How does a small protein grip a site built from exposed strands and loops, where aromatic rings sit among charged side chains? It has to cover the rings, accommodate the charges and find partners for the backbone's polar groups. That is the problem posed by this capsid protein from Streptococcus.

Target sequence: MDFLQRLKDSINQIPDLPFKMKVGYLDDSESLVVYTLPNSAVKREYYDGTKELTLNLEIAIKSQDGQMAEATLWSISSHLESLTELVSSDDSFTFEDIEVASRPFVNAVHERGWLVFLLNAKANITQFKKEKQK

Starting binder, 68 residues: SDEEIKAMVNYYKRLIKEAVKAGDYEAAEKALEELAEEAEKRGLPYRRYSRRSGGKIKELALLIPLPQ

Co-folded model of the target and the binder:
Amino acid sequence: MDFLQRLKDSINQIPDLPFKMKVGYLDDSESLVVYTLPNSAVKREYYDGTKELTLNLEIAIKSQDGQMAEATLWSISSHLESLTELVSSDDSFTFEDIEVASRPFVNAVHERGWLVFLLNAKANITQFKKEKQK
Amino acid sequence: SDEEIKAMVNYYKRLIKEAVKAGDYEAAEKALEELAEEAEKRGLPYRRYSRRSGGKIKELALLIPLPQ
């Protein structure tokens, strides 16, 4: 199910994004990432294997430039608030909505001025069970 | 039983999917209506789902939720 990839691609189209987002986790240099949190929920299941999900998402930016890092997350927050459509490349999900769950906030202050800012969001999607090849 | 309902749902899901792939939307709708009738006989709730792209139906399904 390719939801995070489609979200990353949508965010990477923001014109003033200082560097590209990846699906994954922060590394030891400047990075911008998105990943799911453990508390995602199944709202409903269907006999055909279809599920309605609430995905808890976290977007993290690591940088030595705190003003740029915070501004980047505000730009992403605005993008998410206006997002009405994400289209799966393999028909594995449909997008319902996404809402920003928290404002950008600093999570950590590291040595040598490295900062981590976080943005939390909730996405409601319908996940379809893929038919297996026989 | 739940296994019987699941087997029935998956049977009709396959019929609907093959009819849509073949462009036989009348057959797809008929299969969806037959599944709805079977759900009604069993007192099961259901809702219709469809997705279009370029003016064509790409997906058609009847969603029957699991009991709580």

Every structure and outcome here is computed rather than measured, so statements about binding are predictions from a modeled interface. Each candidate is compared with the parent sequence, the best design up to that point.

## Candidate 1: K17Y and L66I

In the binder's first helix, K17 forms a salt bridge with target E131, while its loop residue L66 lies against target E45, Y46 and Y47. What do K17Y and L66I do?

Result: The candidate is predicted to bind more tightly and becomes the parent sequence. Y17 packs on E131, and I66 keeps leucine's contacts, including a backbone hydrogen bond to E45. Binder K13 and R14 gain hydrogen bonds to the backbone of target K129 and K132, respectively. The helix may sit better, though neither substitution can be credited alone.

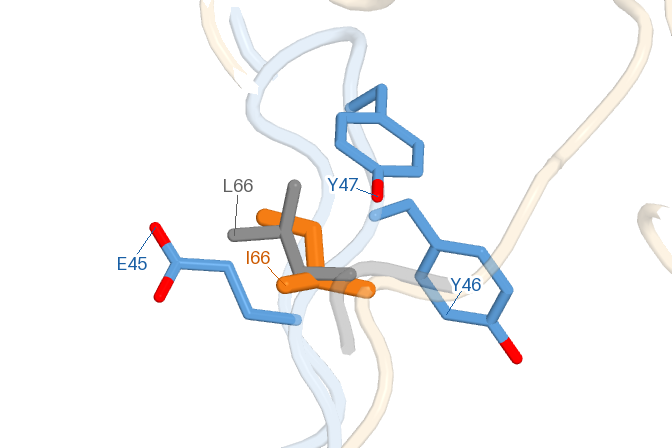
L66I beside target E45, Y46 and Y47, with the old side chain gray, the new one orange and target residues blue. Dashes in these pictures mark polar contacts in a single prediction; the text follows the consensus of the predictions, so the two can differ.

## Candidate 2: I5F and P65L

Binder I5, in the first helix, touches target Y47, and loop residue P65 rests on target R44 and Y46. How do the bulkier I5F and P65L fare?

Result: The pair is predicted to be tolerated, with no gain, so the parent stays. Both new residues keep the same partners, suggesting that extra bulk finds little more to grip.

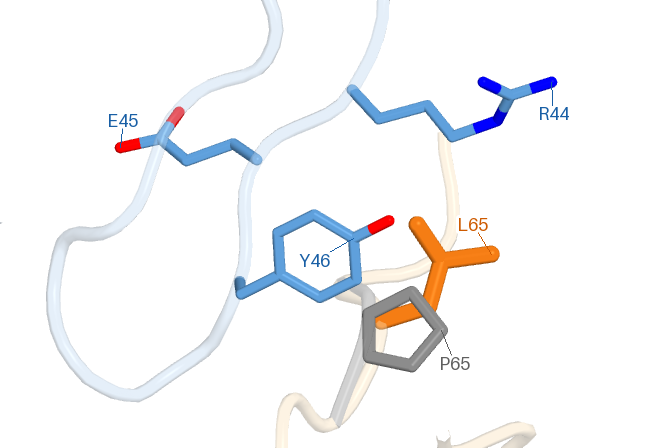
P65L with target R44, E45 and Y46.

## Candidate 3: Y17R and R51I

Binder Y17 packs on target E131, and R51, on the first strand, pairs with target D91. What follows from Y17R and R51I?

Result: Computed binding goes down. R17 touches E131 without forming a salt bridge, and I51 moves to target T94. Binder K58 picks up D91, but R14 loses its backbone hydrogen bond to the target. Either substitution could be responsible.

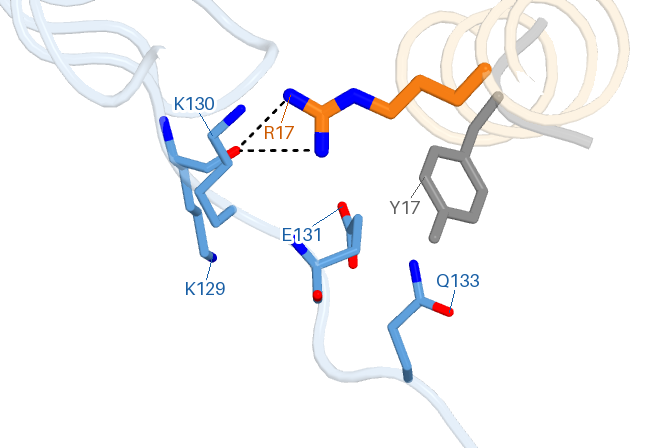
Y17R near target K129, K130, E131 and Q133.

## Candidate 4: L63V and P65W

On the binder's second strand, L63 covers target Y46 and T50, close to where P65 meets target R44 and Y46. What happens with L63V and P65W?

Result: This candidate is far less likely to bind, by the model. It cannot be placed reliably on the target, so there are no contacts to explain the drop. Valine may be too short, or tryptophan too large.

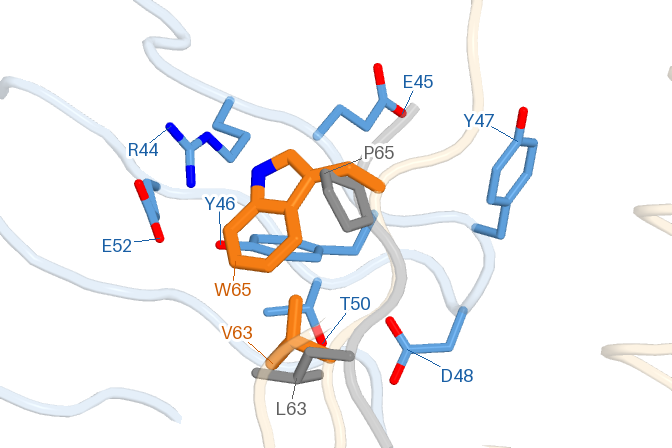
L63V and P65W laid onto the parent's pose, around target R44, Y46 and T50.

## Candidate 5: D2H and K13Q

In the first helix, binder D2 hydrogen-bonds to target Y47. K13 bonds to the backbone of target D48 and K129 and pairs with E131. How do D2H and K13Q compare?

Result: The candidate is expected to be a weaker binder. H2 preserves the Y47 contacts, but Q13 holds only D48. Losing lysine's charge and reach is the likelier cause.

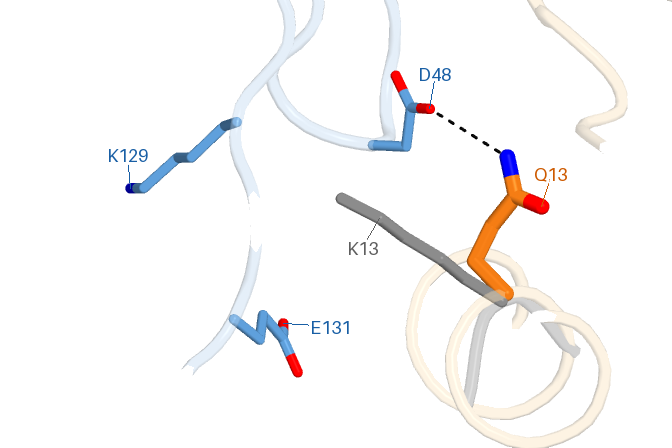
K13Q with target D48, K129 and E131.

## Candidate 6: D2H and E59K

Binder D2 touches target Y47, while E59, on the second strand, only grazes target D91. What if D2H comes with E59K?

Result: Computed binding goes up, and both substitutions enter the parent sequence. H2 again keeps the Y47 hydrogen bond, and K59 packs on target F128. Removing a negative charge near D91 may help, as may the new packing, but histidine's share is unresolved.

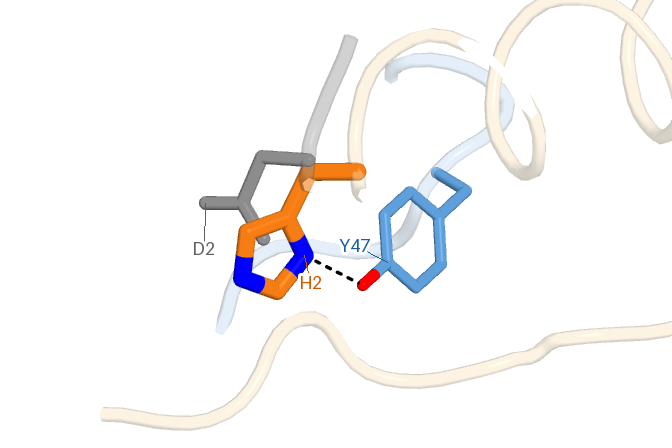
D2H beside target Y47.

## Candidate 7: K21R and S53R

Neither binder K21, in the first helix, nor S53, on the first strand, touches the target consistently. Do K21R and S53R matter?

Result: Computed binding is essentially unchanged, and the parent stays. R21 reaches target Q133, while R53 finds no lasting partner. Both positions appear peripheral.

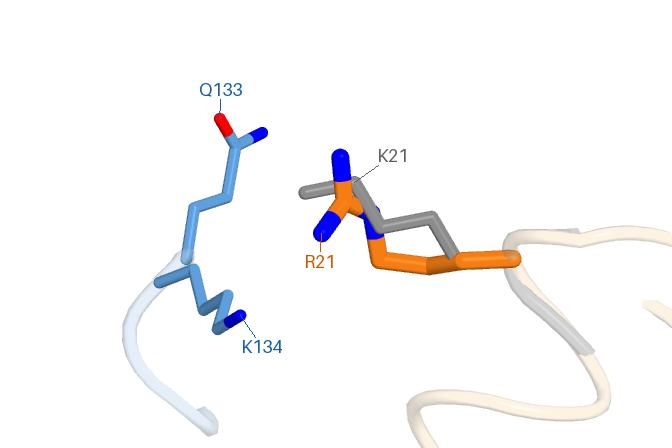
K21R near target Q133 and K134.

## Candidate 8: K13N and S53R

Binder K13 links target D48, K129 and E131, while S53 has no regular contact. What comes of K13N with S53R?

Result: The candidate is predicted to bind more weakly. N13 only brushes D48, and R53 hardly reaches target V87. Since S53R was tolerated in the previous candidate, the lost lysine is the likely cause.

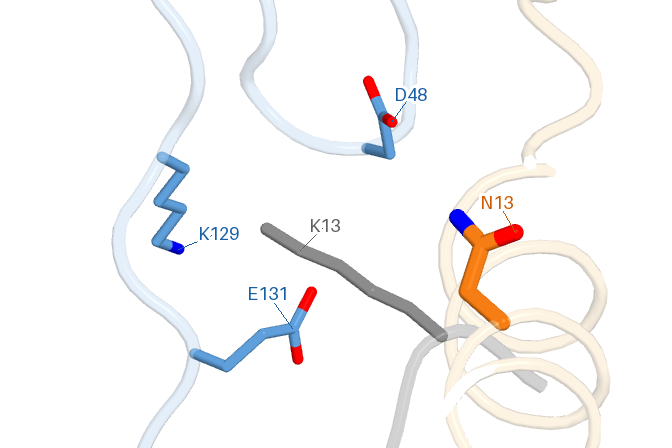
K13N with target D48, K129 and E131.

## Candidate 9: I5L and R47A

Binder I5 packs on target Y47, and the binder's own R47, on the first strand, pairs with target E52. What is the effect of I5L and R47A?

Result: The substitutions are predicted to be neutral together and are not kept. L5 still covers Y47, while A47 loses the salt bridge, which seems dispensable.

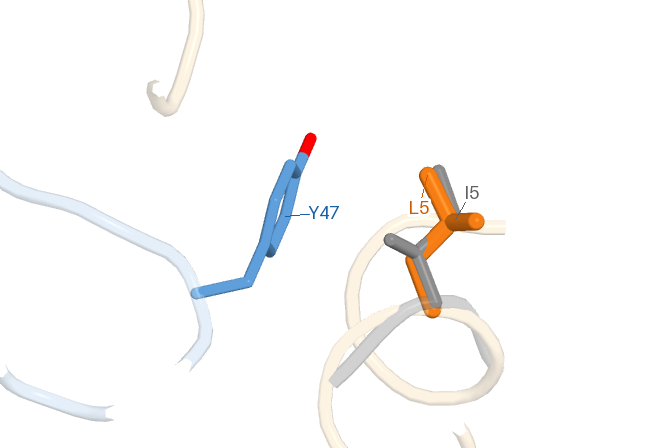
I5L beside target Y47.

## Candidate 10: Y49Q and I66T

Binder Y49, on the first strand, packs on target T94 and F128, and I66 lies along target E45 to Y47. How do the polar substitutions Y49Q and I66T fare?

Result: The pair is predicted to be damaging. Q49 retains only F128. T66 adds a hydrogen bond to the E45 backbone, but binder P67 and Q68 lose their hold on target Y47 and K43. The new bond may not repay the lost packing.

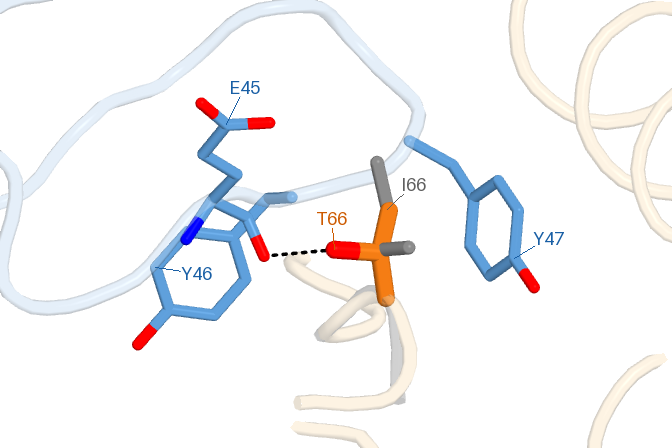
I66T against target E45, Y46 and Y47.

## Candidate 11: I64K and I66M

Binder loop residues I64 and I66 make backbone hydrogen bonds to target Y47 and E45, respectively, and both pack on Y47. What do I64K and I66M do?

Result: The candidate is expected to be a far weaker binder. The pose shifts: K64 takes over the E45 backbone bond and adds a salt bridge there, M66 comes away, and binder V9 and K13 lose contacts. The loop appears to slip out of register, perhaps because isoleucine's branched shape helped hold it.

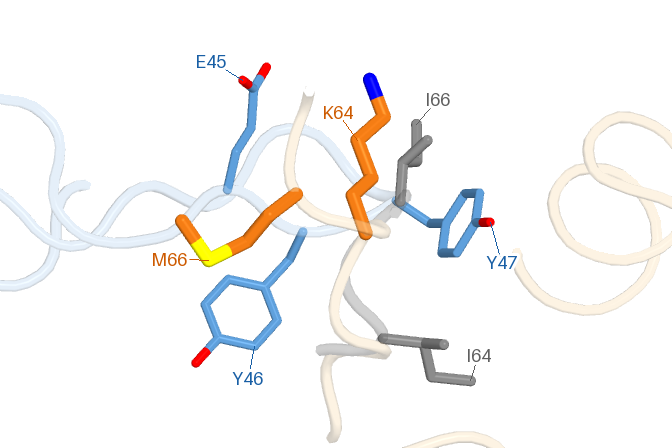
I64K and I66M near target E45, Y46 and Y47, with the old binder laid onto the new pose.

## Candidate 12: Y49S and R51A

Binder Y49 covers target T94 and F128, and R51 pairs with target D91. What happens when Y49S and R51A shorten both?

Result: Computed binding falls. S49 scarcely reaches F128, and A51 has no stable contact. Lost ring packing, the lost salt bridge or both could account for it.

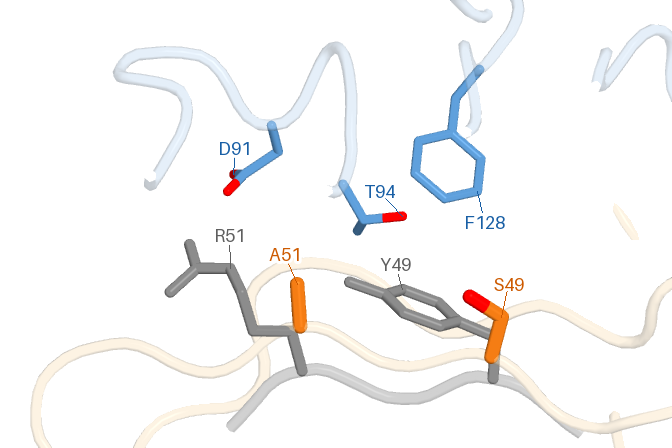
Y49S and R51A with target D91, T94 and F128.

## Candidate 13: P65R and I66W

Binder P65 sits on target R44 and Y46, and I66 on target E45 to Y47. How does the loop respond to P65R and I66W?

Result: The model makes this candidate less likely to bind. W66 keeps isoleucine's partners, but R65 puts a positive charge beside R44, and binder Q68 loses its bond to the target K43 backbone. Repulsion is plausible, though tryptophan's bulk may contribute.

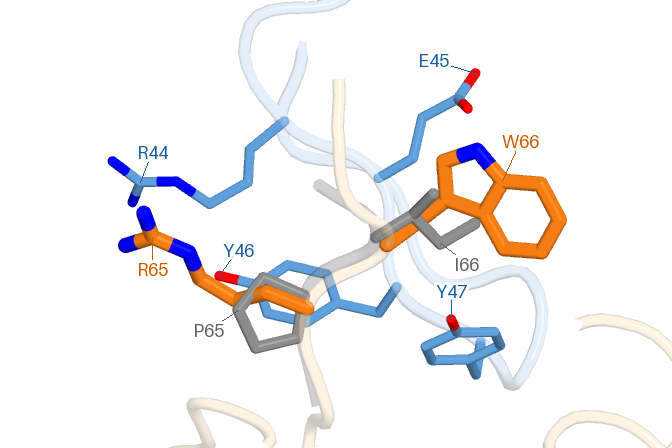
P65R and I66W with target R44, E45, Y46 and Y47.

## Candidate 14: H2Y and L63Y

Binder H2 hydrogen-bonds to target Y47, and L63 packs on target Y46 and T50. What do H2Y and L63Y bring?

Result: Weaker binding is predicted. Y2 loses the hydrogen bond. Y63 extends to target D48 and F128, while binder Y49 loses F128, so the new ring may simply displace an existing contact.

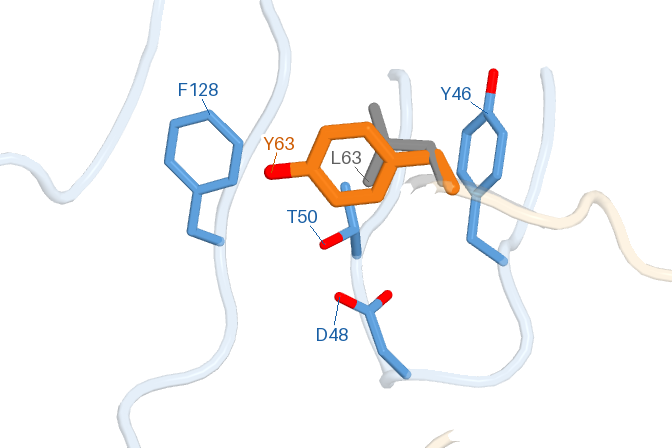
L63Y among target Y46, D48, T50 and F128.

## Candidate 15: R14H and K59E

Binder R14, in the first helix, pairs with target E131 and bonds to the K132 backbone, while K59 rests on target F128. What follows from R14H and K59E?

Result: The pair is predicted to be damaging. H14 makes only a glancing contact with E131, and E59 leaves F128 to sit near target D91. Both remove positive charge near an acidic residue, so either may cost binding.

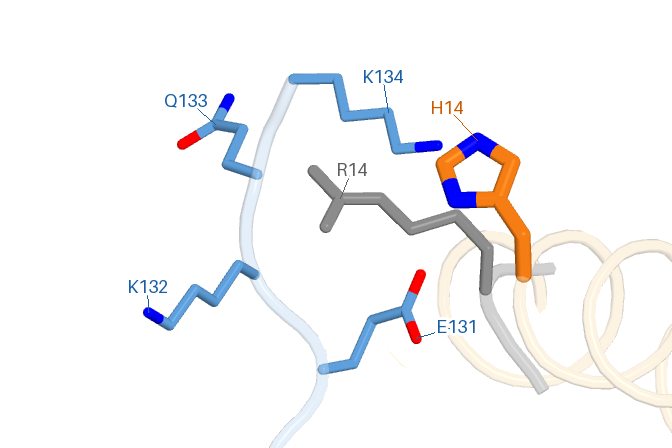
R14H near target E131, K132, Q133 and K134.

## Candidate 16: K58A and K59F

On the binder's second strand, K58 skims target D91 and K59 packs on target F128. How do K58A and K59F compare?

Result: Computed binding holds about level, and the parent stays. A58 remains marginal, while F59 packs on D91 and F128. Position 59 therefore seems not to need a positive charge.

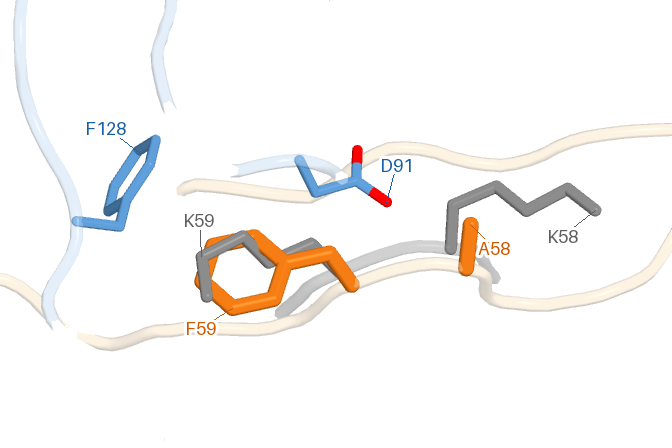
K58A and K59F with target D91 and F128.

## What this target wants

The best design is candidate 6, carrying D2H, K17Y, E59K and L66I. It has a confidently modeled interface and is predicted to bind far more tightly than the start.

Final sequence: SHEEIKAMVNYYKRLIYEAVKAGDYEAAEKALEELAEEAEKRGLPYRRYSRRSGGKIKKLALLIPIPQ

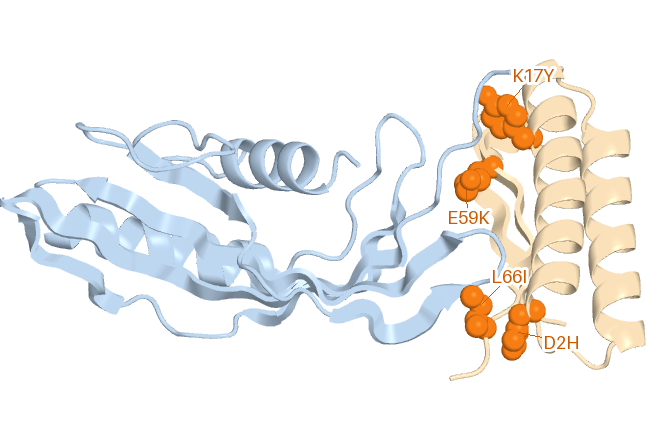
The final complex, with the target pale blue, the binder pale orange and side chains that differ from the start as orange spheres.

The predictions favor a binder loop that pairs its backbone with target E45 and Y47, using isoleucines at 64 and 66, with L63 and P65 covering target Y46. Binder positions 2, 5 and 9 surround target Y47, with a hydrogen-bonding residue at 2 and hydrophobic ones at 5 and 9.

Near target E131, the model prefers the long, positive K13 and R14, alongside Y17. Target F128 is best met by Y49 and by lysine or phenylalanine at 59, with R51 pairing with target D91. Binder positions 21, 47, 53 and 58 look more forgiving.

Since substitutions came in pairs, the warnings are inferences: avoid shortening 13 or 14, trimming 49 and 51, resizing 63, putting polar residues at 64 or 66, and placing like charges beside target R44 or D91.